Scientist: The starting design is a nanobody against the ribosomal subunit interface protein from Candidatus Magasanikbacteria.

Target: MTINIQCSNIESSGALKQYTETKLLTLTKFFDNIQKIDADIGVRDHHHNKGKKYYAEVNVYIPGKIVRVAKDTEDLYKAIDKVKDHLKVELQKIKEKMRRQDRRTIRDQKVYKPEVE

Nanobody: QVQLQESGGGLVQAGGSLRLSCTVSGRTFDVIIMGWFRQAAGKGREFVAAMDLYRGKEYHTDSVKGRFTISKDSAKNTMYLQMNSLKPEDTAVYYCAHARFPRGPYKESRYKNWGQGTQVTVSS

In silico complex, binder last:
């Protein structure tokens, strides 16, 4: 599992990338089979001087789905924290939905059927 | 690696229609946003339209709004640009490209991989 971090309109630093990586890695505690995580963090292209200048946007890749969350804030570290917290909630919802479907299904190898079939 | 290939370009009369295709191959896992850009002779490359393939949100530059429609066929890994009411100023090489994030879909720098381009020529 890989975590790819890009910085937009902001100087990248080892500390910032490490903070982001460490926060996003905690998501593996709440969901098995995370395939990869892509993150885009930095300063918004167009913002008011008094508006939410910073953003974080994260894509979490799981089998059959990409979970995508973005947050705009006045503090970049706050944006990262808020995105991680929202992703935790979304991943827990997905995990619980899968567990309910497993309980209803009798046949072993056909426990899950994608919606797009 | 993601590979993109455009097709469907050609010569068409003003007022006519043309449909461009962009077929994606390789690691399609990374292909979340797909966009169309165009470059007229002697000009810079400019944004035309884009689509978030999962959310369905579309983006268009003002000059093509209402005339161009973007759509997809997920089974064929293909995005389409339907171009109606074509004008001579739409003459350009059209490129497709892909990105992982929807912010700044009009910026070339947001796109990872590009197709080789297909020529569209609109005669008066």
């Amino acid at each position: 599992m890989t975590i790819n971090i890009q910085c937009s309109n902001i100087e990248s630093s080892g500390a910032l990338k490490q903070y982001t990586e460490t926060k996003l890695l905690t998501l593996t505690k709440f969901f098995d089979n995370i395939q990869k995580i892509d993150a885009d963090i930095g300063v918004r292209d167009h913002h008011h001087n008094k508006g939410k200048k910073y953003y974080a946007e994260v894509n979490v890749y799981i089998p059959g789905k990409i979970v995508r969350v973005a947050k705009d804030t006045e503090d970049l570290y706050k944006a990262i924290d808020k995105v991680k917290d929202h992703l935790k909630v979304e991943l827990q919802k997905i995990k619980e939905k899968m567990r309910r479907q497993d309980r209803r299904t009798i046949r072993d190898q056909k426990v899950y059927k994608p919606e797009v079939e | 690696q993601v590979q993109l290939q455009e097709s469907g370009g050609g010569l068409v009369q003003a007022g006519g229609s043309l449909r461009l295709s962009c077929t994606v191959s390789g690691r399609t896992f990374d292909v979340i946003i797909m966009g169309w850009f165009r470059q007229a002779a002697g000009k810079g490359r400019e944004f035309v339209a884009a689509m978030d393939l999962y959310r369905g949100k579309e983006y268009h530059t003002d000059s093509v709004k209402g005339r161009f429609t973007i759509s997809k066929d997920s089974a064929k890994n293909t995005m389409y640009l339907q171009m109606n009411s074509l004008k001579p100023e739409d003459t350009a090489v059209y490129y497709c490209a892909h990105a992982r994030f929807p912010r700044g879909p009009y910026k070339e720098s947001r796109y990872k991989n590009w197709g080789q381009g297909t020529q569209v020529t609109v005669s008066s």

How does it sit?

Colleague: It lies across the target's strands. CDR3 covers an acidic patch formed by target Asp38, Asp40, Glu57 and Asp72, while CDR1 and CDR2 meet target Lys36, Tyr61, Ile66 and Arg68. Numbering is sequential along each chain, with no antibody scheme. All structures and binding effects here are computed estimates that experiments would have to confirm.

Scientist: Each trial changes the baseline, the best binder so far. In CDR1, Phe29 rests against target Lys36 and Tyr61. Is p.Phe29Arg predicted to bind worse than the start?

Colleague: No, better, and it becomes the baseline. Arginine stays against target Tyr61 and adds hydrogen bonds to Gln35 and the backbone of Ile62 and Lys65. Its long stem and polar tip probably suit this partly polar site.

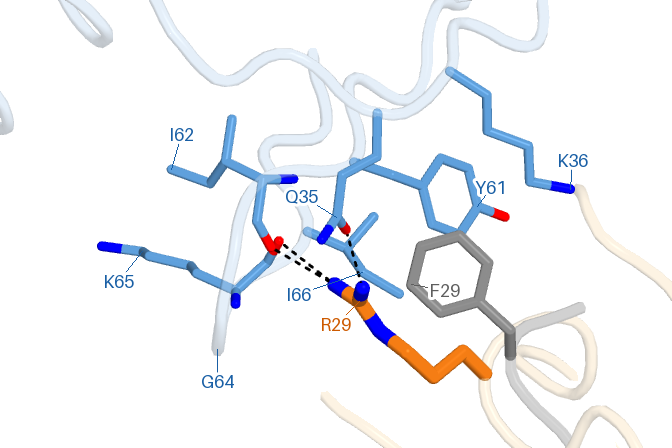
The p.Phe29Arg site near target Gln35, Tyr61, Ile62 and Lys65, with the old side chain gray, the new one orange and target residues blue. Only one of the repeated predictions is pictured each time, with dashes for its possible hydrogen bonds; the text counts only contacts that most of the models share.

Scientist: In CDR3, Arg103 lies on target Tyr55 and forms a salt bridge with Asp72, close to the like-charged Arg44. How does p.Arg103Tyr fare in the predictions?

Colleague: It fares worse. Tyrosine contacts target Arg44 and Tyr55 and hydrogen-bonds to Asp45, but the Asp72 bridge goes, and binder Ile32 loses its packing on target Ile66. Those losses may outweigh the gains.

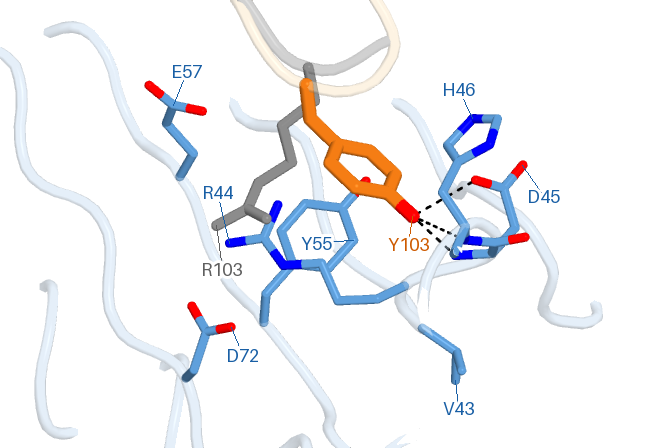
The p.Arg103Tyr site with target Arg44, Asp45, Tyr55 and Asp72.

Scientist: Binder Phe101 covers target Asp38, Ala39, Asp40, Glu57 and Asn59, Pro102 touches Glu57, and Arg103 pairs with Asp72. Does p.Phe101Tyr/p.Pro102Glu/p.Arg103Ile strengthen predicted binding?

Colleague: No, it gets far weaker, with no reliable pose. Putting glutamate beside target Glu57 while removing a positive charge could be unfavorable, though the substitutions cannot be judged separately.

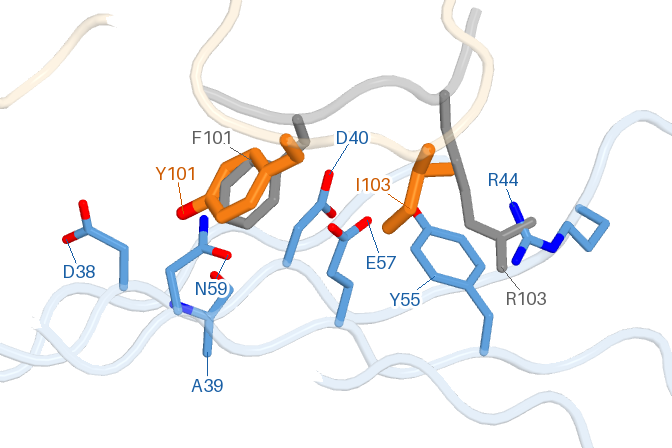
The p.Phe101Tyr and p.Arg103Ile sites with target Asp38, Asp40, Tyr55 and Glu57.

Scientist: Alongside Pro102 on target Glu57 and Arg103 on Tyr55 and Asp72, binder Gly104 grazes target Asp45. Does predicted binding get worse or better with p.Pro102Thr/p.Arg103Tyr/p.Gly104Leu?

Colleague: Better, most likely, and all three carry forward. Threonine hydrogen-bonds to target Glu57, and leucine leans on Arg44 and Asp45. Tyrosine now nestles among target Arg44, Tyr55, Glu57 and Ala70 and hydrogen-bonds to Asp72. Binder Phe101 trades target Asn59 for Gln6. Since tyrosine alone did worse, its new neighbors probably help it settle.

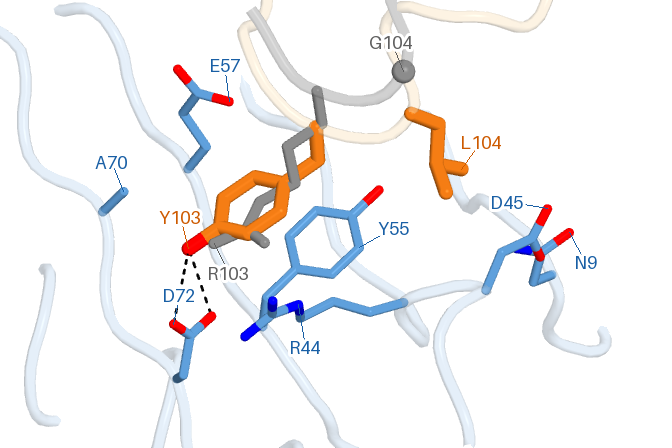
The p.Arg103Tyr and p.Gly104Leu sites with target Arg44, Asp45, Tyr55 and Asp72.

Scientist: In CDR2, Asp52 forms a salt bridge with target Arg68, and Tyr54 skims Ile66 and Arg68. In CDR3, Tyr103 bonds to target Asp72. Is p.Asp52Gln/p.Tyr54His/p.Tyr103Phe expected to bind worse?

Colleague: Yes, far worse, and its placement is uncertain. Glutamine lacks the charge for the bridge and phenylalanine lacks the hydroxyl for the hydrogen bond, so either loss could contribute.

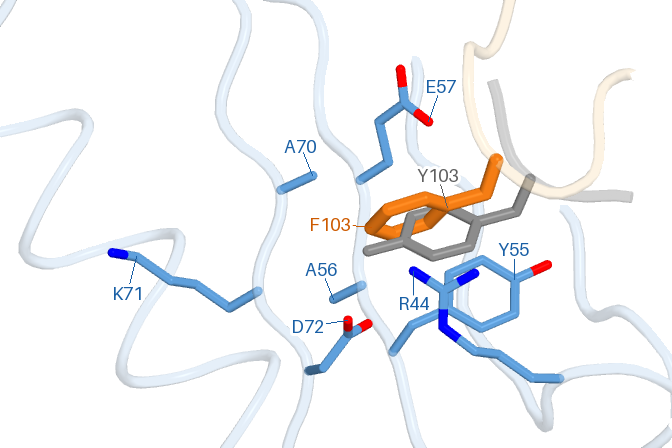
The p.Tyr103Phe site with target Arg44, Tyr55, Glu57 and Asp72.

Scientist: Binder Asp52 pairs with target Arg68, Phe101 spans Gln6 to Glu57 across the strands, and Tyr103 reaches Asp72. How does p.Asp52Asn/p.Phe101Arg/p.Tyr103Gln compare in the model?

Colleague: It fares far worse, without a dependable pose. Arginine might seem suited to an acidic patch, but this combination gives up two aromatic rings and a salt bridge, which may cost more.

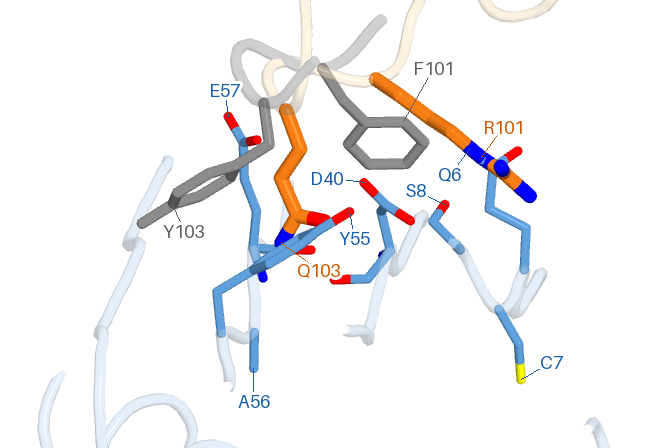
The p.Phe101Arg and p.Tyr103Gln sites overlaid on the baseline pose, with target Gln6, Asp40, Tyr55 and Glu57.

Scientist: Besides Phe101 on the strands and Tyr103 by target Asp72, binder Lys107 bonds to target Asn9 and pairs with Asp45. Does p.Phe101Trp/p.Tyr103Met/p.Lys107Phe improve computed binding?

Colleague: No, it weakens greatly. Tryptophan keeps the old ring's contacts, but methionine retains only target Tyr55 and Glu57, and phenylalanine hardly reaches Asn9 or Asp45. Losing the bonds to Asp72 and Asp45 is a plausible cause, despite some added CDR1 contact.

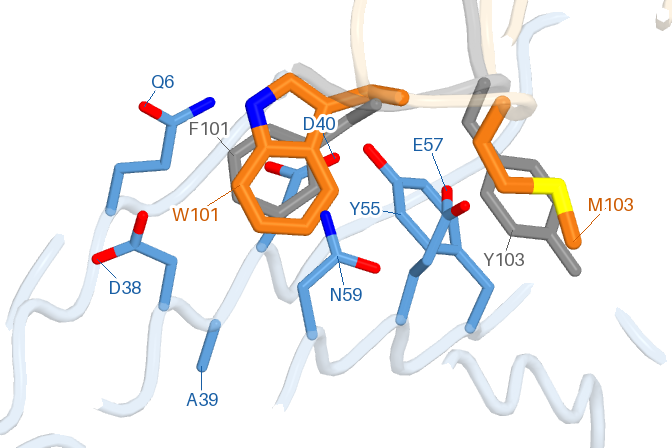
The p.Phe101Trp and p.Tyr103Met sites with target Asp38, Asp40, Tyr55 and Glu57.

Scientist: Binder Leu53 has no lasting target contact, Lys107 engages target Asn9 and Asp45, and Arg110 engages Ser8 and Asp40. Which way does p.Leu53Val/p.Lys107Arg/p.Arg110Lys move predicted binding?

Colleague: Most likely for the better, so this is the new baseline. Both salt bridges and the hydrogen bonds survive. Arg107 adds packing against target Asn9, Lys110 adds a hydrogen bond to target Tyr55, and valine makes no steady contact. Keeping the charges while adjusting their shape may help, but no single substitution can take the credit.

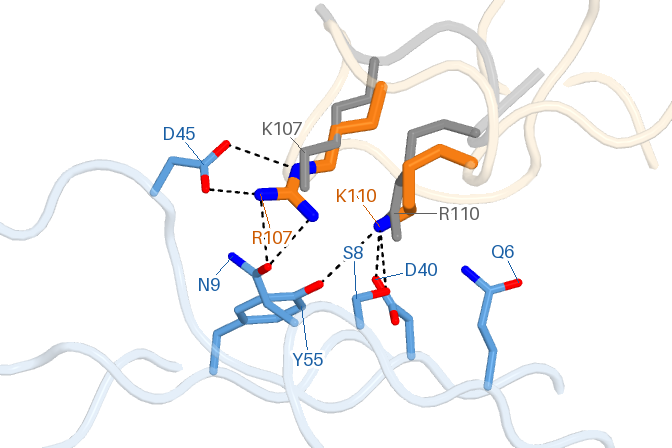
The p.Lys107Arg and p.Arg110Lys sites with target Ser8, Asn9, Asp40, Asp45 and Tyr55.

Scientist: Binder Arg55 lies along target Arg68 and hydrogen-bonds to its backbone. Phe101 covers the strands, and Leu104 touches target Arg44 and Asp45. Is p.Arg55Phe/p.Phe101Tyr/p.Leu104Ile a worse binder in the predictions?

Colleague: Yes, much worse, and no trustworthy pose emerges. Phenylalanine's side chain cannot make the bond to the target backbone, though the added hydroxyl at 101 or the different branching at 104 could also matter.

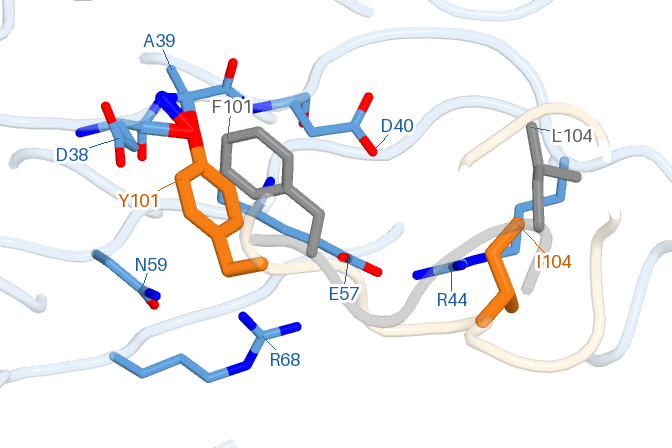
The p.Phe101Tyr and p.Leu104Ile sites with target Asp38, Asp40, Arg44 and Glu57.

Scientist: Binder Tyr54 now rests on target Ile66, Tyr103 sits between Arg44 and Asp72, and Lys110 bonds to Ser8, Tyr55 and Asp40. How is p.Tyr54Arg/p.Tyr103Arg/p.Lys110Arg expected to fare?

Colleague: Far worse. Arg54 finds no steady partner, and Arg110 drops the bond to target Tyr55. Arg103 bridges to target Asp72 but loses the packing on Arg44, Glu57 and Ala70. Charge pairing apparently does not make up for the looser fit.

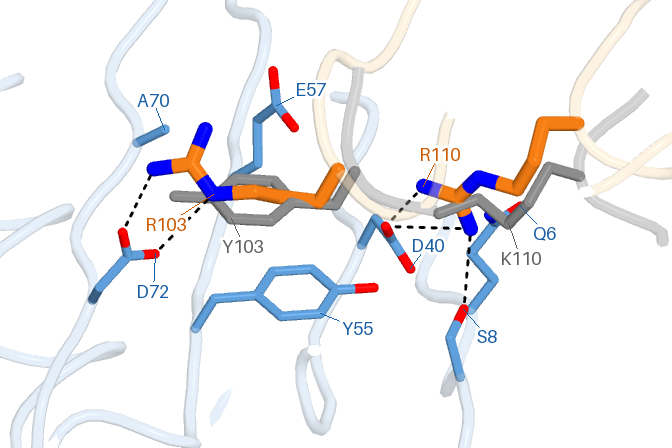
The p.Tyr103Arg and p.Lys110Arg sites with target Asp40, Tyr55, Glu57 and Asp72.

Scientist: Binder Arg55 bonds to the backbone of target Arg68, with their positive charges close together. Does p.Arg55Trp alone strengthen modelled binding?

Colleague: No, it becomes far weaker, and the pose is unreliable. Arginine's reach and backbone hydrogen bond seem to be worth more than relief from the repulsion, and a bulky ring may not fit.

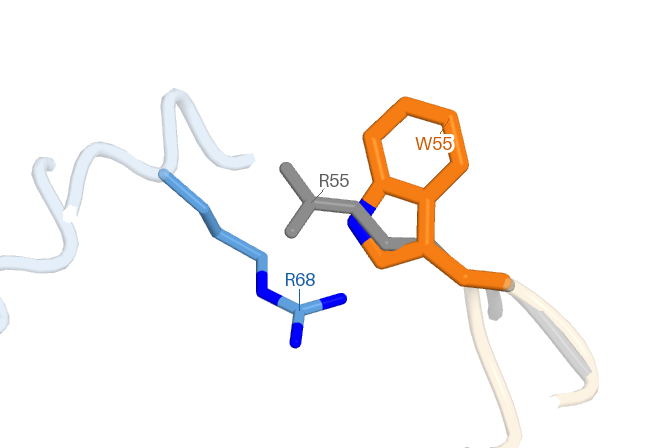
The p.Arg55Trp site overlaid on the baseline pose, with target Arg68.

Scientist: Next door, Tyr54 touches target Ile66. Does predicted binding get worse or better with p.Tyr54Asp?

Colleague: Most likely neither, so the baseline stays. Aspartate only brushes target Arg68. Binder Tyr106 gains contact with target Asp45, while Lys110 loses its bond to target Tyr55. The ring at 54 appears to contribute little.

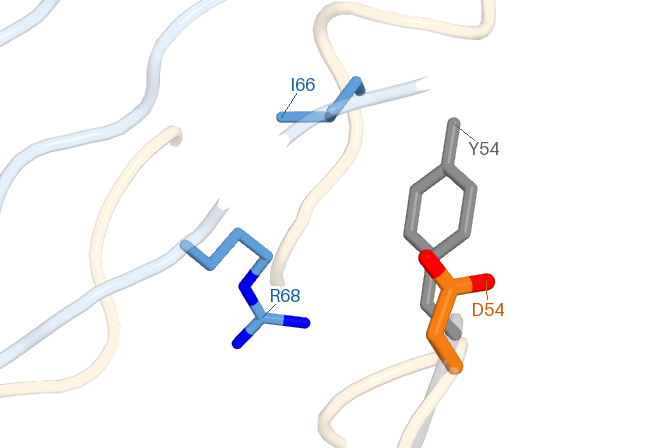
The p.Tyr54Asp site with target Ile66 and Arg68.

Scientist: Binder Phe101 and Tyr103 both press on target Glu57 and its neighbors, and Lys110 pairs with target Asp40. Is p.Phe101Leu/p.Tyr103Val/p.Lys110Ala computed to bind worse?

Colleague: Yes, far worse, with no convincing placement. These smaller, nonpolar side chains probably cover less surface, and they cannot keep the bonds to target Asp72 and Asp40.

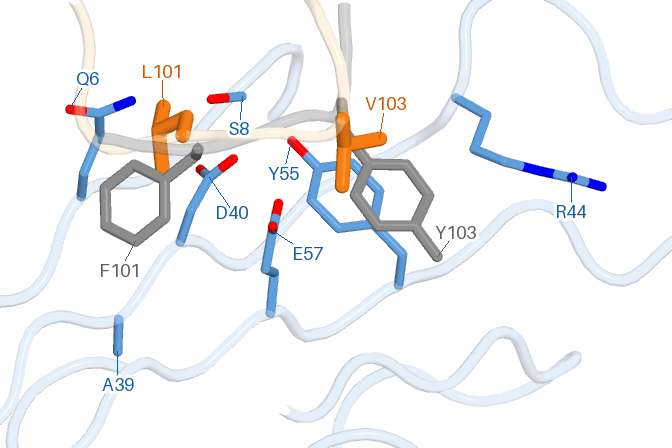
The p.Phe101Leu and p.Tyr103Val sites overlaid on the baseline pose, with target Asp40, Tyr55 and Glu57.

Scientist: Binder Asp30 forms a salt bridge with target Lys36, close to Asp38. Tyr54 touches target Ile66, and Tyr103 bonds to Asp72. How does p.Asp30Ile/p.Tyr54Leu/p.Tyr103Leu do in the predictions?

Colleague: It fares far worse, and its position is unresolved. Since position 54 tolerates aspartate, the lost polar groups at 30 and 103 are likelier causes.

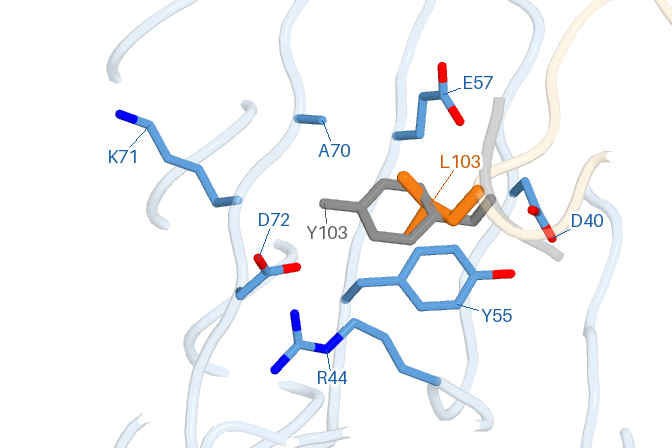
The p.Tyr103Leu site overlaid on the baseline pose, with target Arg44, Tyr55, Glu57 and Asp72.

Scientist: Binder Ile32 lightly meets target Asn59, Tyr61, Ile66 and Arg68. Thr102 bonds to target Glu57, and Arg107 to Asn9 and Asp45. Does p.Ile32Trp/p.Thr102Asn/p.Arg107Leu strengthen expected binding?

Colleague: No, it is much weaker, and no pose is well supported. Leucine cannot form the salt bridge and tryptophan may crowd the interface, but there are no dependable contacts to settle the cause.

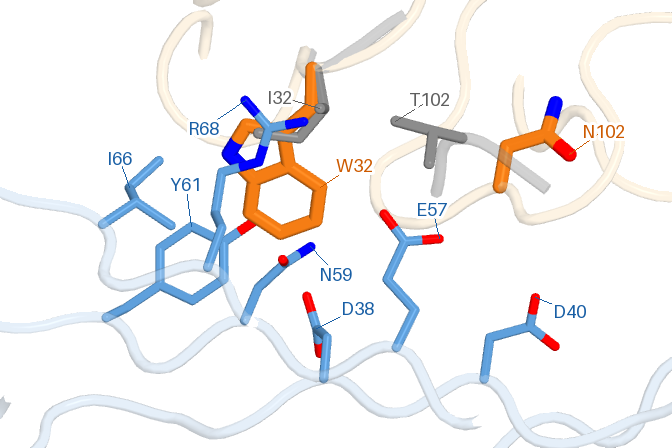
The p.Ile32Trp and p.Thr102Asn sites overlaid on the baseline pose, with target Glu57, Asn59, Tyr61 and Ile66.

Scientist: Binder Phe101 lies over target Gln6, Asp38, Ala39, Asp40 and Glu57. Is predicted binding worse or better with p.Phe101Asp?

Colleague: Far worse, most likely, with no credible pose. The substitution removes a broad ring and puts a negative charge among acidic residues, probably costing packing and adding repulsion.

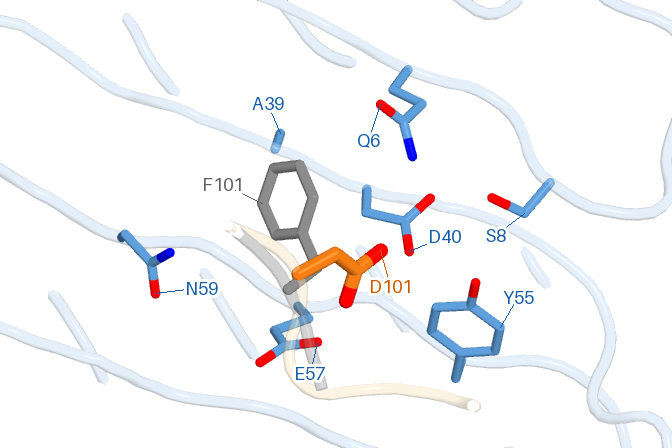
The p.Phe101Asp site overlaid on the baseline pose, with target Gln6, Ala39, Asp40 and Glu57.

Scientist: Which design comes out best overall?

Colleague: The one carrying p.Phe29Arg/p.Leu53Val/p.Pro102Thr/p.Arg103Tyr/p.Gly104Leu/p.Lys107Arg/p.Arg110Lys. It is predicted to bind far better than the start, with a confidently modelled interface.

Its sequence: QVQLQESGGGLVQAGGSLRLSCTVSGRTRDVIIMGWFRQAAGKGREFVAAMDVYRGKEYHTDSVKGRFTISKDSAKNTMYLQMNSLKPEDTAVYYCAHARFTYLPYRESKYKNWGQGTQVTVSS

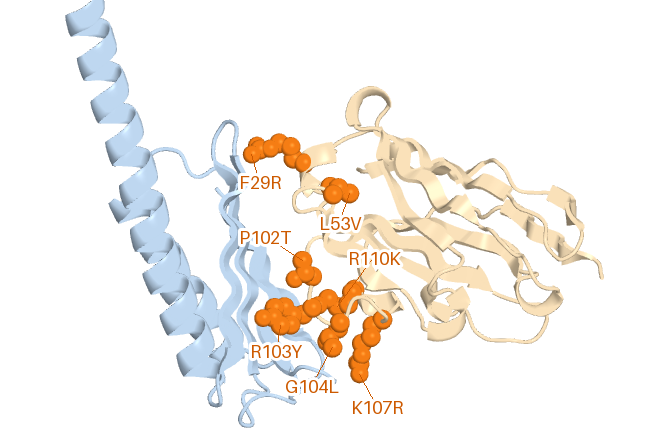
The final complex, with the target pale blue, the binder pale orange and the side chains that differ from the start as orange spheres.

Scientist: What does this target want from a binder?

Colleague: The predictions favor a CDR3 with a well-packed center and positive charges around it. Binder Phe101 covers the strands, Thr102 bonds to target Glu57, and Tyr103 reaches target Asp72 when accompanied by Thr102 and Leu104. Binder Arg100, Arg107 and Lys110 pair with target Asp38, Asp45 and Asp40, respectively.

In the other loops, they favor arginines at binder positions 29 and 55, both bonding to the target backbone. The aspartates at 30 and 52 pair with target Lys36 and Arg68, though neither is tested alone. Position 54 looks more forgiving.

The predictions argue against an acid at 101, a bulky ring at 55, and combinations that strip the ring from 103 or the positive charge from 107 or 110.